# Mutating a nanobody against a Streptomyces SnoaL-like enzyme

The target is a putative SnoaL-like aldol condensation-catalyzing enzyme from Streptomyces.

Target sequence: MSTPEQNRELVLTAFDTLFGKRDYEAAQEFWSEDYRQHSRHIPPGREGLFDLVRALPATLRYDNQLAVAEGDYVMLYGRYSGTGDAAAVVADVVHVENGRLTEHWDVWEDEASRAESASGLPMFGDHFPPDRAG

Starting nanobody, numbered sequentially along its chain: QVQLQESGGGLVQPGGSLRLSCAASGFTDSISTMSWVRQAPGEGREWVSSITVSNDDIYYADSVKGRFTIARDNVKNTLYLLMDSLKSDDTAVYYCARFDKNPGTVTLSWGQGTQVTVSS

This is the structural model for those sequences.
């Protein structure tokens, strides 16, 4: 049985392997064959997730601000950028079993510019993104 | 629903050229990114090129940079891939992929693919 800290490190390594390195062969060792996801944005299964990443530019980048683990769950607060007008600020929840990522949920929002922020504070890090074109 | 149809594939000799097209129907209000992705026999899918809609930023995989050109025609809702200096390693089924951003959702759509064969 892995500890919460081991689960946290596993998930961060898996995210870097897939989204950072785009190493799909290595990523298959992290995501289980019966992986399920509840994202409104990602097609079903491990193949659906990998195909999503394959359809994105090589400039895709994931930046993590916070990762916390409880039992067999890891929650991440991060930013996916490099794919379009606005980065996505995403809370990801991942279930870990037998050293593999088995189930995933997320909530996603476009990163607010300064003009879009009701609070005057950025959603991610210390800086606002530039205003959207158009 | 968005439907994508690739065309323009075929058999070509090494050093030759092809132009692929991807026609979209079932339009949405917003498109974020359009991409070409290929799959060679016995291999996984490989990203080839992308163009973002908002600012026309263009991206290429290292393996095709300088030989392939992506373009779009927003009046016709058509994505193109001009392939020059084709090599046998370019043999693959080429897929069009499209991200459509609508209020509250993002949708990934794939076409059926078009076969490109570079004979040696």
């Amino acid at each position: 049985m892995s500890t919460p800290e081991q689960n946290r490190e596993l998930v961060l390594t898996a995210f870097d392997t897939l989204f950072g390195k785009r190493d799909y062969e290595a990523a298959q060792e992290f995501w289980s064959e019966d992986y399920r996801q509840h994202s409104r944005h990602i097609p079903p299964g491990r193949e659906g997730l990998f195909d999503l990443v394959r359809a994105l530019p090589a400039t895709l980048r994931y930046d993590n601000q916070l990762a916390v683990a409880e039992g067999d769950y890891v929650m991440l607060y991060g930013r996916y950028s490099g794919t379009g007008d606005a980065a996505a600020v995403v809370a990801d929840v991942v279930h870990v079993e037998n050293g593999r990522l088995t189930e995933h949920w997320d909530v996603w929002e476009d990163e607010a510019s300064r003009a879009e922020s009701a609070s005057g504070l950025p959603m991610f890090g210390d800086h606002f993104p530039p205003d959207r074109a158009g | 629903q968005v439907q994508l149809q690739e065309s323009g594939g075929g058999l070509v000799q090494p050093g030759g050229s092809l132009r692929l097209s991807c026609a979209a129907s079932g339009f949405t209000d917003s498109i974020s990114t359009m991409s070409w992705v290929r799959q060679a026999p016995g291999e996984g899918r490989e990203w080839v090129s992308s163009i973002t809609v908002s600012n026309d930023d263009i991206y290429y995989a290292d393996s095709v940079k300088g030989r392939f050109t992506i373009a779009r025609d927003n009046v016709k809702n058509t994505l193109y891939l001009l392939m020059d200096s084709l090599k046998s390693d370019d043999t693959a089924v080429y897929y069009c992929a499209r991200f459509d951003k609508n209020p509250g959702t993002v949708t990934l759509s794939w076409g059926q693919g078009t076969q490109v064969t570079v004979s040696s």

Every structure and binding effect here comes from computation rather than experiment.

1. If we change S to G at position 35, do we lose affinity? Yes, predicted affinity falls sharply. In CDR1 of the starting binder, our incumbent, S35 hydrogen-bonds to the backbone of target A55. Glycine has no hydroxyl to offer, which may be why the variant cannot be placed reliably on the target.

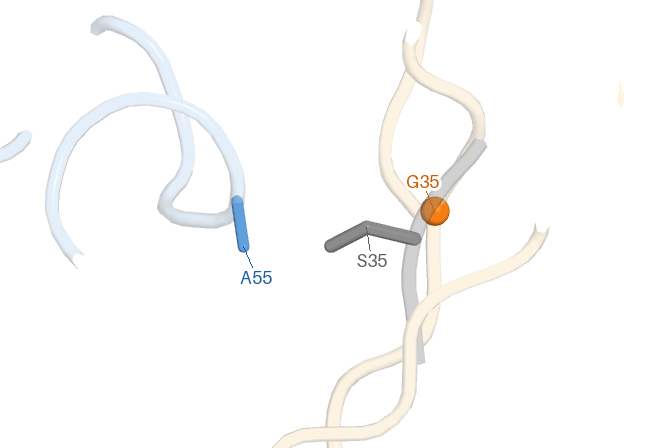
S to G at position 35 beside target A55, with the old side chain gray, the new residue orange and the target blue. The close-ups each come from a single predicted structure, whose polar contacts are dashed; a bond that most other predictions lack is treated as absent in the text.

2. Does pairing S to V at position 50 with L to V at position 108 leave affinity intact? No, computed affinity drops steeply. The incumbent's S50, in CDR2, rests against target P57, and its L108, in CDR3, against target P43 and L52. Branched valine may fit either spot poorly, but no dependable complex emerges, and neither mutation can be singled out.

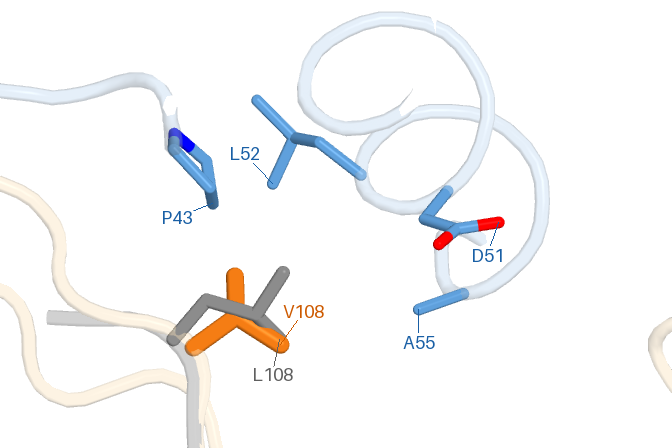
L to V at position 108, with target P43, D51, L52 and A55.

3. Quick check on S to G at position 50: gain, loss, or wash? A large predicted loss. Glycine removes the side chain that meets target P57, and the docking becomes uncertain. Even this small side chain seems to provide important support against the proline ring.

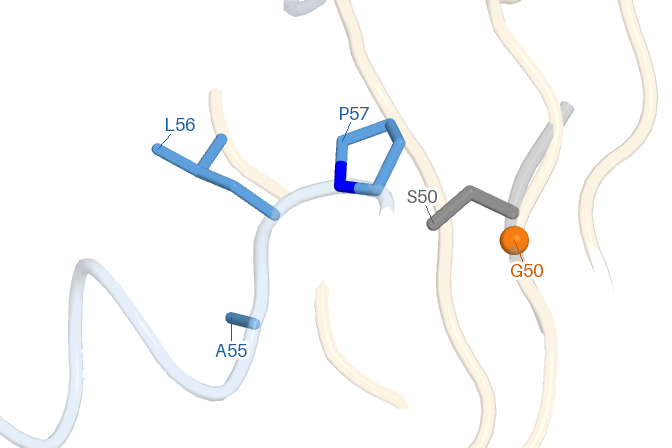
S to G at position 50, with target A55, L56 and P57.

4. Is it true that G to I at position 104 plus L to I at position 108 would leave binding unaffected? No, binding is expected to drop. Binder G104, in CDR3, hydrogen-bonds through its backbone to target R40, while binder L108 meets target P43 and L52. Isoleucines might restrict the loop, but with two mutations and no trustworthy structure, the cause stays open.

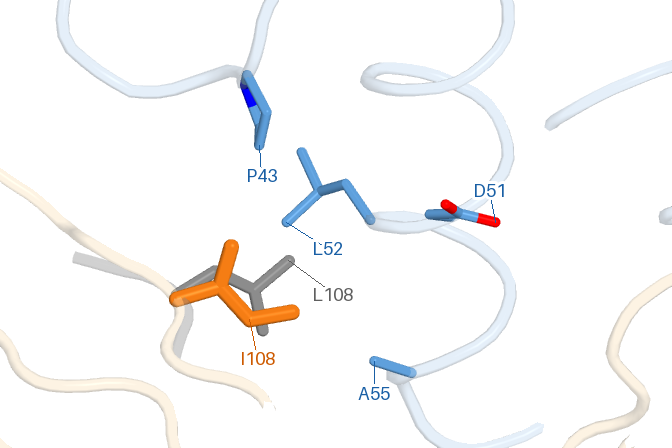
L to I at position 108, with target P43, D51, L52 and A55.

5. Rank S to A at position 32 against the incumbent: which binds more strongly? Neither; the predictions look equivalent. This CDR1 serine has no lasting target contact, and alanine only grazes target D85, so the hydroxyl seems dispensable. The incumbent stays.

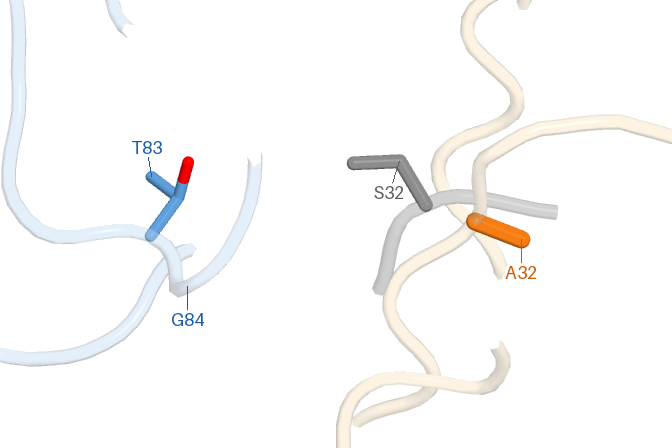
S to A at position 32, with target T83 and G84.

6. True or false: with K to G at position 101, the binder no longer binds as well as the incumbent? True, it is predicted to bind less well. Binder K101, in CDR3, forms a salt bridge with target D110. Glycine gives up the charge and may loosen the loop; either could explain why the variant finds no clear binding position.

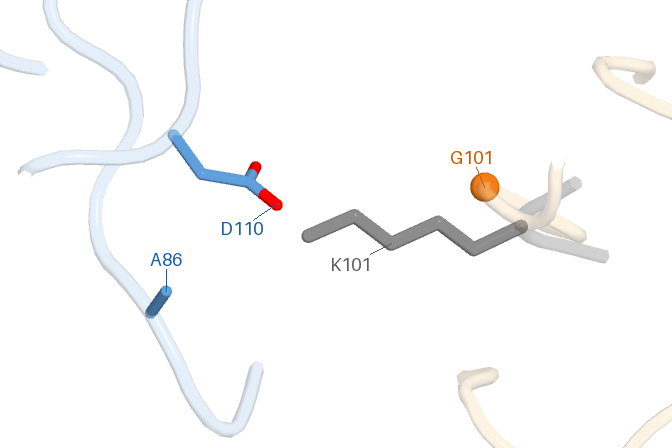
K to G at position 101, overlaid on the earlier design's pose, with target A86 and D110.

7. If we change V to A at position 106, do we lose affinity? No, modelled affinity is kept. Like valine, this CDR3 alanine lies against target H41 and hydrogen-bonds to it through the backbone, suggesting that the extra methyl groups add little. Binder T33 also picks up contact with target L56, but the mutation is not carried forward.

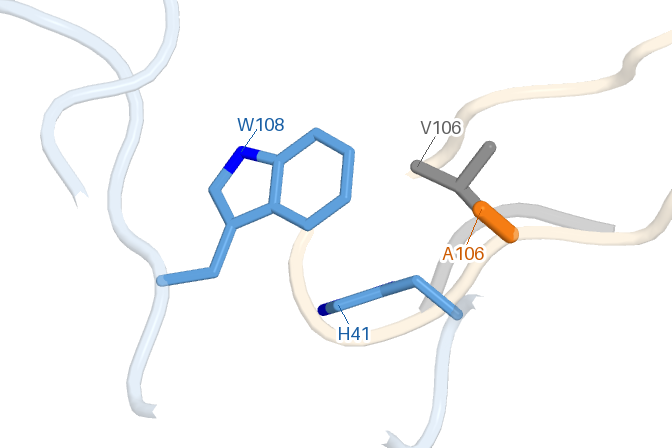
V to A at position 106, with target H41 and W108.

8. Does T to I at position 33 leave affinity unchanged? No, predicted affinity increases. In CDR1, threonine only brushes target T83, whereas isoleucine settles against target P57, which binder W47, S50 and Y59 also contact in the starting design. A larger, nonpolar side chain probably suits the proline ring better. This variant becomes the incumbent.

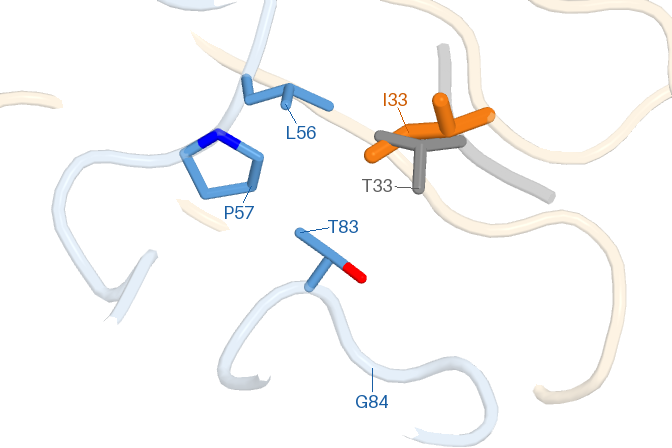
T to I at position 33, with target L56, P57, T83 and G84.

9. Quick check on Y to P at position 59: gain, loss, or wash? A computed loss. The CDR2 tyrosine leans on target P57, which the new proline scarcely reaches. Binder S54 also loses its hydrogen bond to target D85, although binder V106 gains contact with target W108. Both the missing aromatic ring and proline's backbone constraint could contribute.

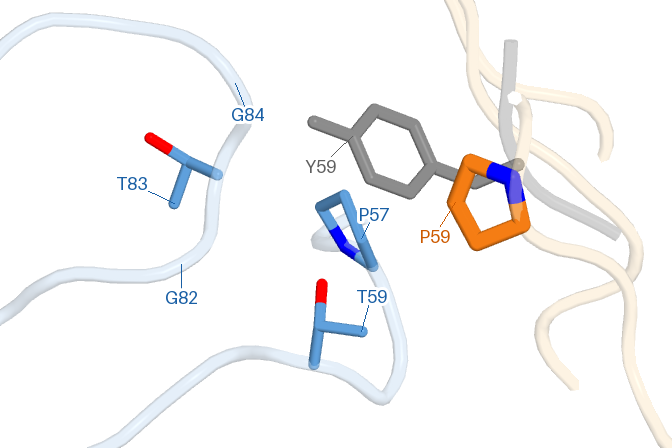
Y to P at position 59, with target P57, T59, G82, T83 and G84.

10. Is it true that T to L at position 105 plus L to G at position 108 would leave binding unaffected? Yes, predicted binding is essentially unchanged. In CDR3, T105 skims target R40 and H41, and leucine skims only R40. Glycine gives up binder L108's contact with target L52, while binder S35 gains packing against target A55. Either L108 is dispensable here or the changes offset each other. Neither mutation is kept.

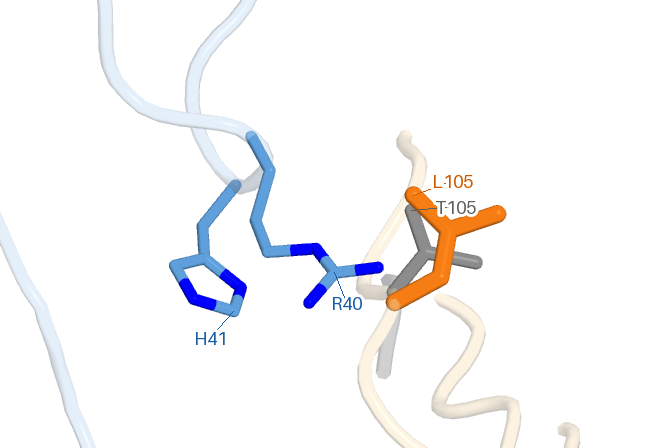
T to L at position 105, with target R40 and H41.

11. Rank S to A at position 32 plus G to N at position 104 against the incumbent: which binds more strongly? The variant is predicted to, and becomes the incumbent. Alanine gives up the hydrogen bond that binder S32 now makes to target D85, while asparagine retains glycine's backbone bond to target R40. Binder L108 gains contact with target D51, and binder F99 loses contact with target A55. These shifts do not clearly explain the gain. The alanine alone is neutral in variant 5, but that background differs, so credit stays with the pair.

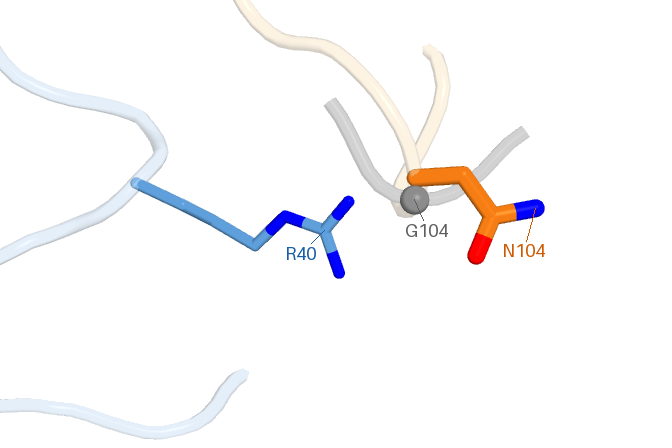
G to N at position 104, with target R40.

12. True or false: with K to F at position 101, the binder no longer binds as well as the incumbent? True, modelled binding is far weaker. The incumbent's lysine only grazes target A86, so its contacts do not explain why the variant lacks a credible pose. Since glycine also fares badly, a long, positive side chain may matter near the acidic target D110.

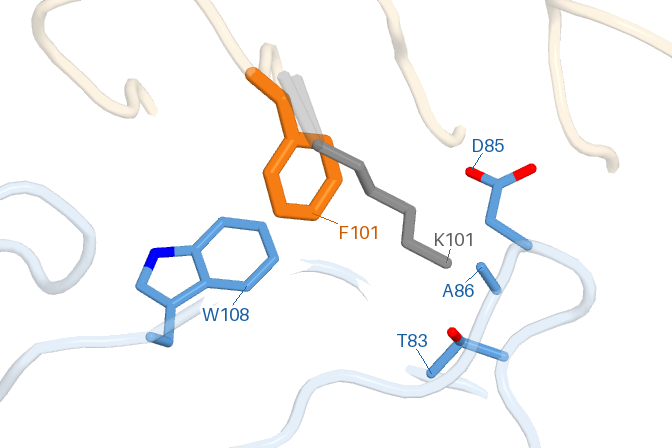
K to F at position 101, with target T83, D85, A86 and W108.

13. If we change F to Y at position 99, do we lose affinity? No, we are predicted to gain it. The CDR3 phenylalanine sits against target L52, L56 and W108. Tyrosine keeps the L52 contact and hydrogen-bonds to the backbone of target H41, so its hydroxyl plausibly supplies a polar anchor. Binder T107 takes over from V106 against target H41, and binder N104 loses its bond to target R40. This variant is the new incumbent.

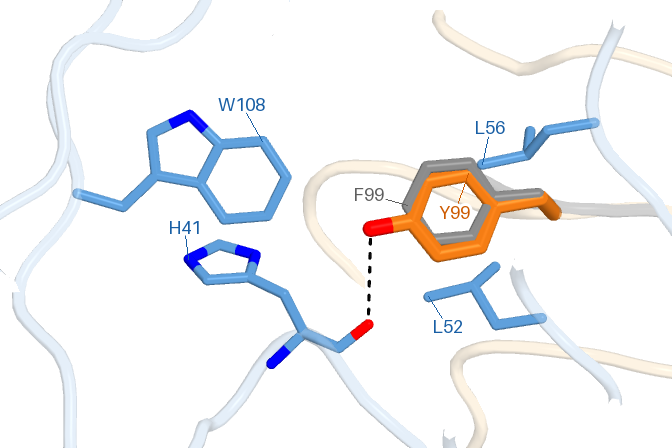
F to Y at position 99, with target H41, L52, L56 and W108.

14. Does S to V at position 35 leave affinity intact? No, computed affinity drops sharply. Valine cannot reproduce serine's side-chain hydrogen bond to the backbone of target A55, and the variant has no convincing placement. As with glycine, the missing hydroxyl is a likely cause.

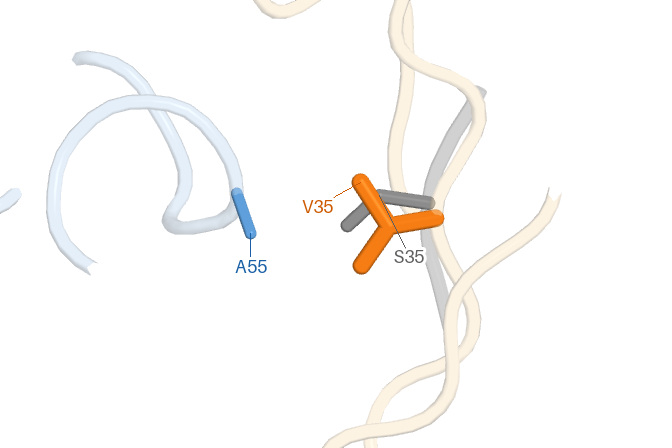
S to V at position 35, with target A55.

15. Quick check on V to A at position 106, this time in the present incumbent: gain, loss, or wash? A predicted wash. Neither residue holds a stable target contact in this background, so trimming the side chain presumably costs little. The incumbent keeps its valine.

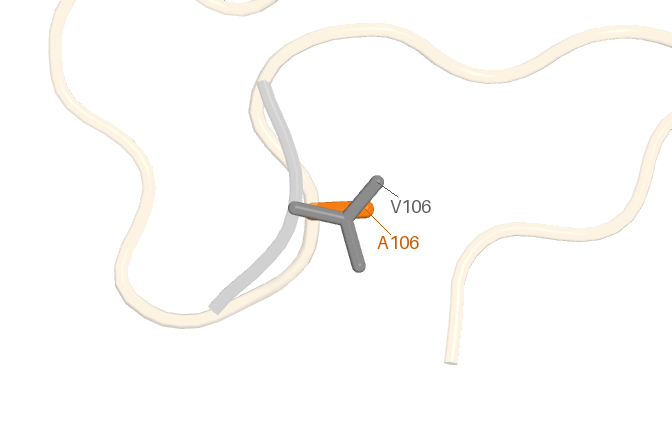
V to A at position 106, with no target residue close enough to draw.

16. Is it true that S to W at position 35 would leave binding unaffected? No, binding is expected to fall heavily. Tryptophan replaces the small group bonded to the backbone of target A55 with a bulky ring system, and no reliable complex results. Crowding may contribute, but the lost hydroxyl is what glycine, valine and tryptophan share.

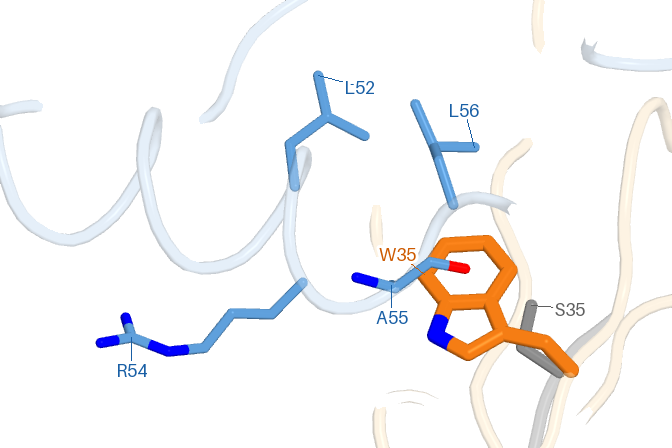
S to W at position 35, overlaid on the earlier design's pose, with target L52, R54, A55 and L56.

17. Rank I to R at position 31 against the incumbent: which binds more strongly? Neither; their predicted binding is about equal. This CDR1 position trades packing against target D85 for a salt bridge with target D110. Binder K101 gains hydrogen bonds to target T83, and the backbone of binder R45 gains one to target R54. The cost of stripping water from polar groups may cancel the benefit. The incumbent stays.

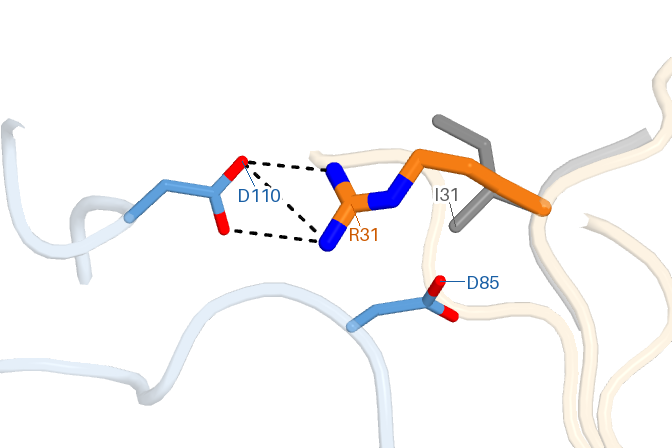
I to R at position 31, with target D85 and D110.

The best design overall is variant 13, predicted to bind far better than the start. It carries S to A at position 32, T to I at position 33, F to Y at position 99 and G to N at position 104.

Final sequence: QVQLQESGGGLVQPGGSLRLSCAASGFTDSIAIMSWVRQAPGEGREWVSSITVSNDDIYYADSVKGRFTIARDNVKNTLYLLMDSLKSDDTAVYYCARYDKNPNTVTLSWGQGTQVTVSS

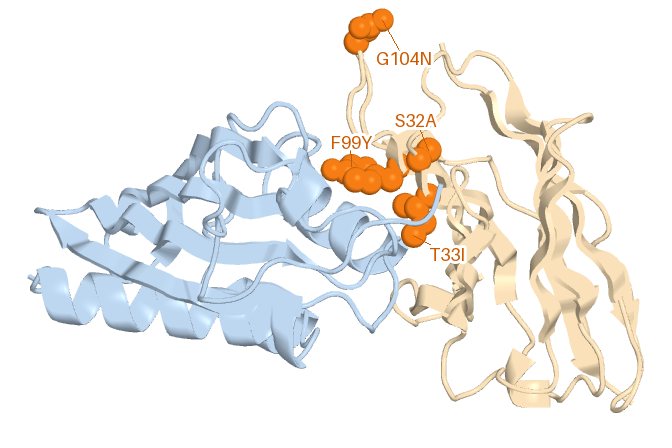
The whole final complex, with the target pale blue, the binder pale orange and side chains that differ from the start as orange spheres.

What does this target want from a binder? The predictions favor close packing around target P57, supplied by a nonpolar I33, a small S50 and aromatic W47 and Y59. They also favor hydroxyls that reach the target's backbone: binder S35 to target A55, and binder Y99 to target H41. Lysine is preferred at binder position 101, where it pairs with target D110 in the final model. Binder A32 and N104 are favored together. Binder L108 and W110 cover the target helix around D51, though L108 may be dispensable and neither W47 nor W110 is tested by mutation.

The predictions argue against replacing binder S35 or K101, and against glycine at position 50 or proline at position 59. Binder positions 31 and 106 tolerate the changes tried without benefiting, so even a new salt bridge need not raise predicted affinity.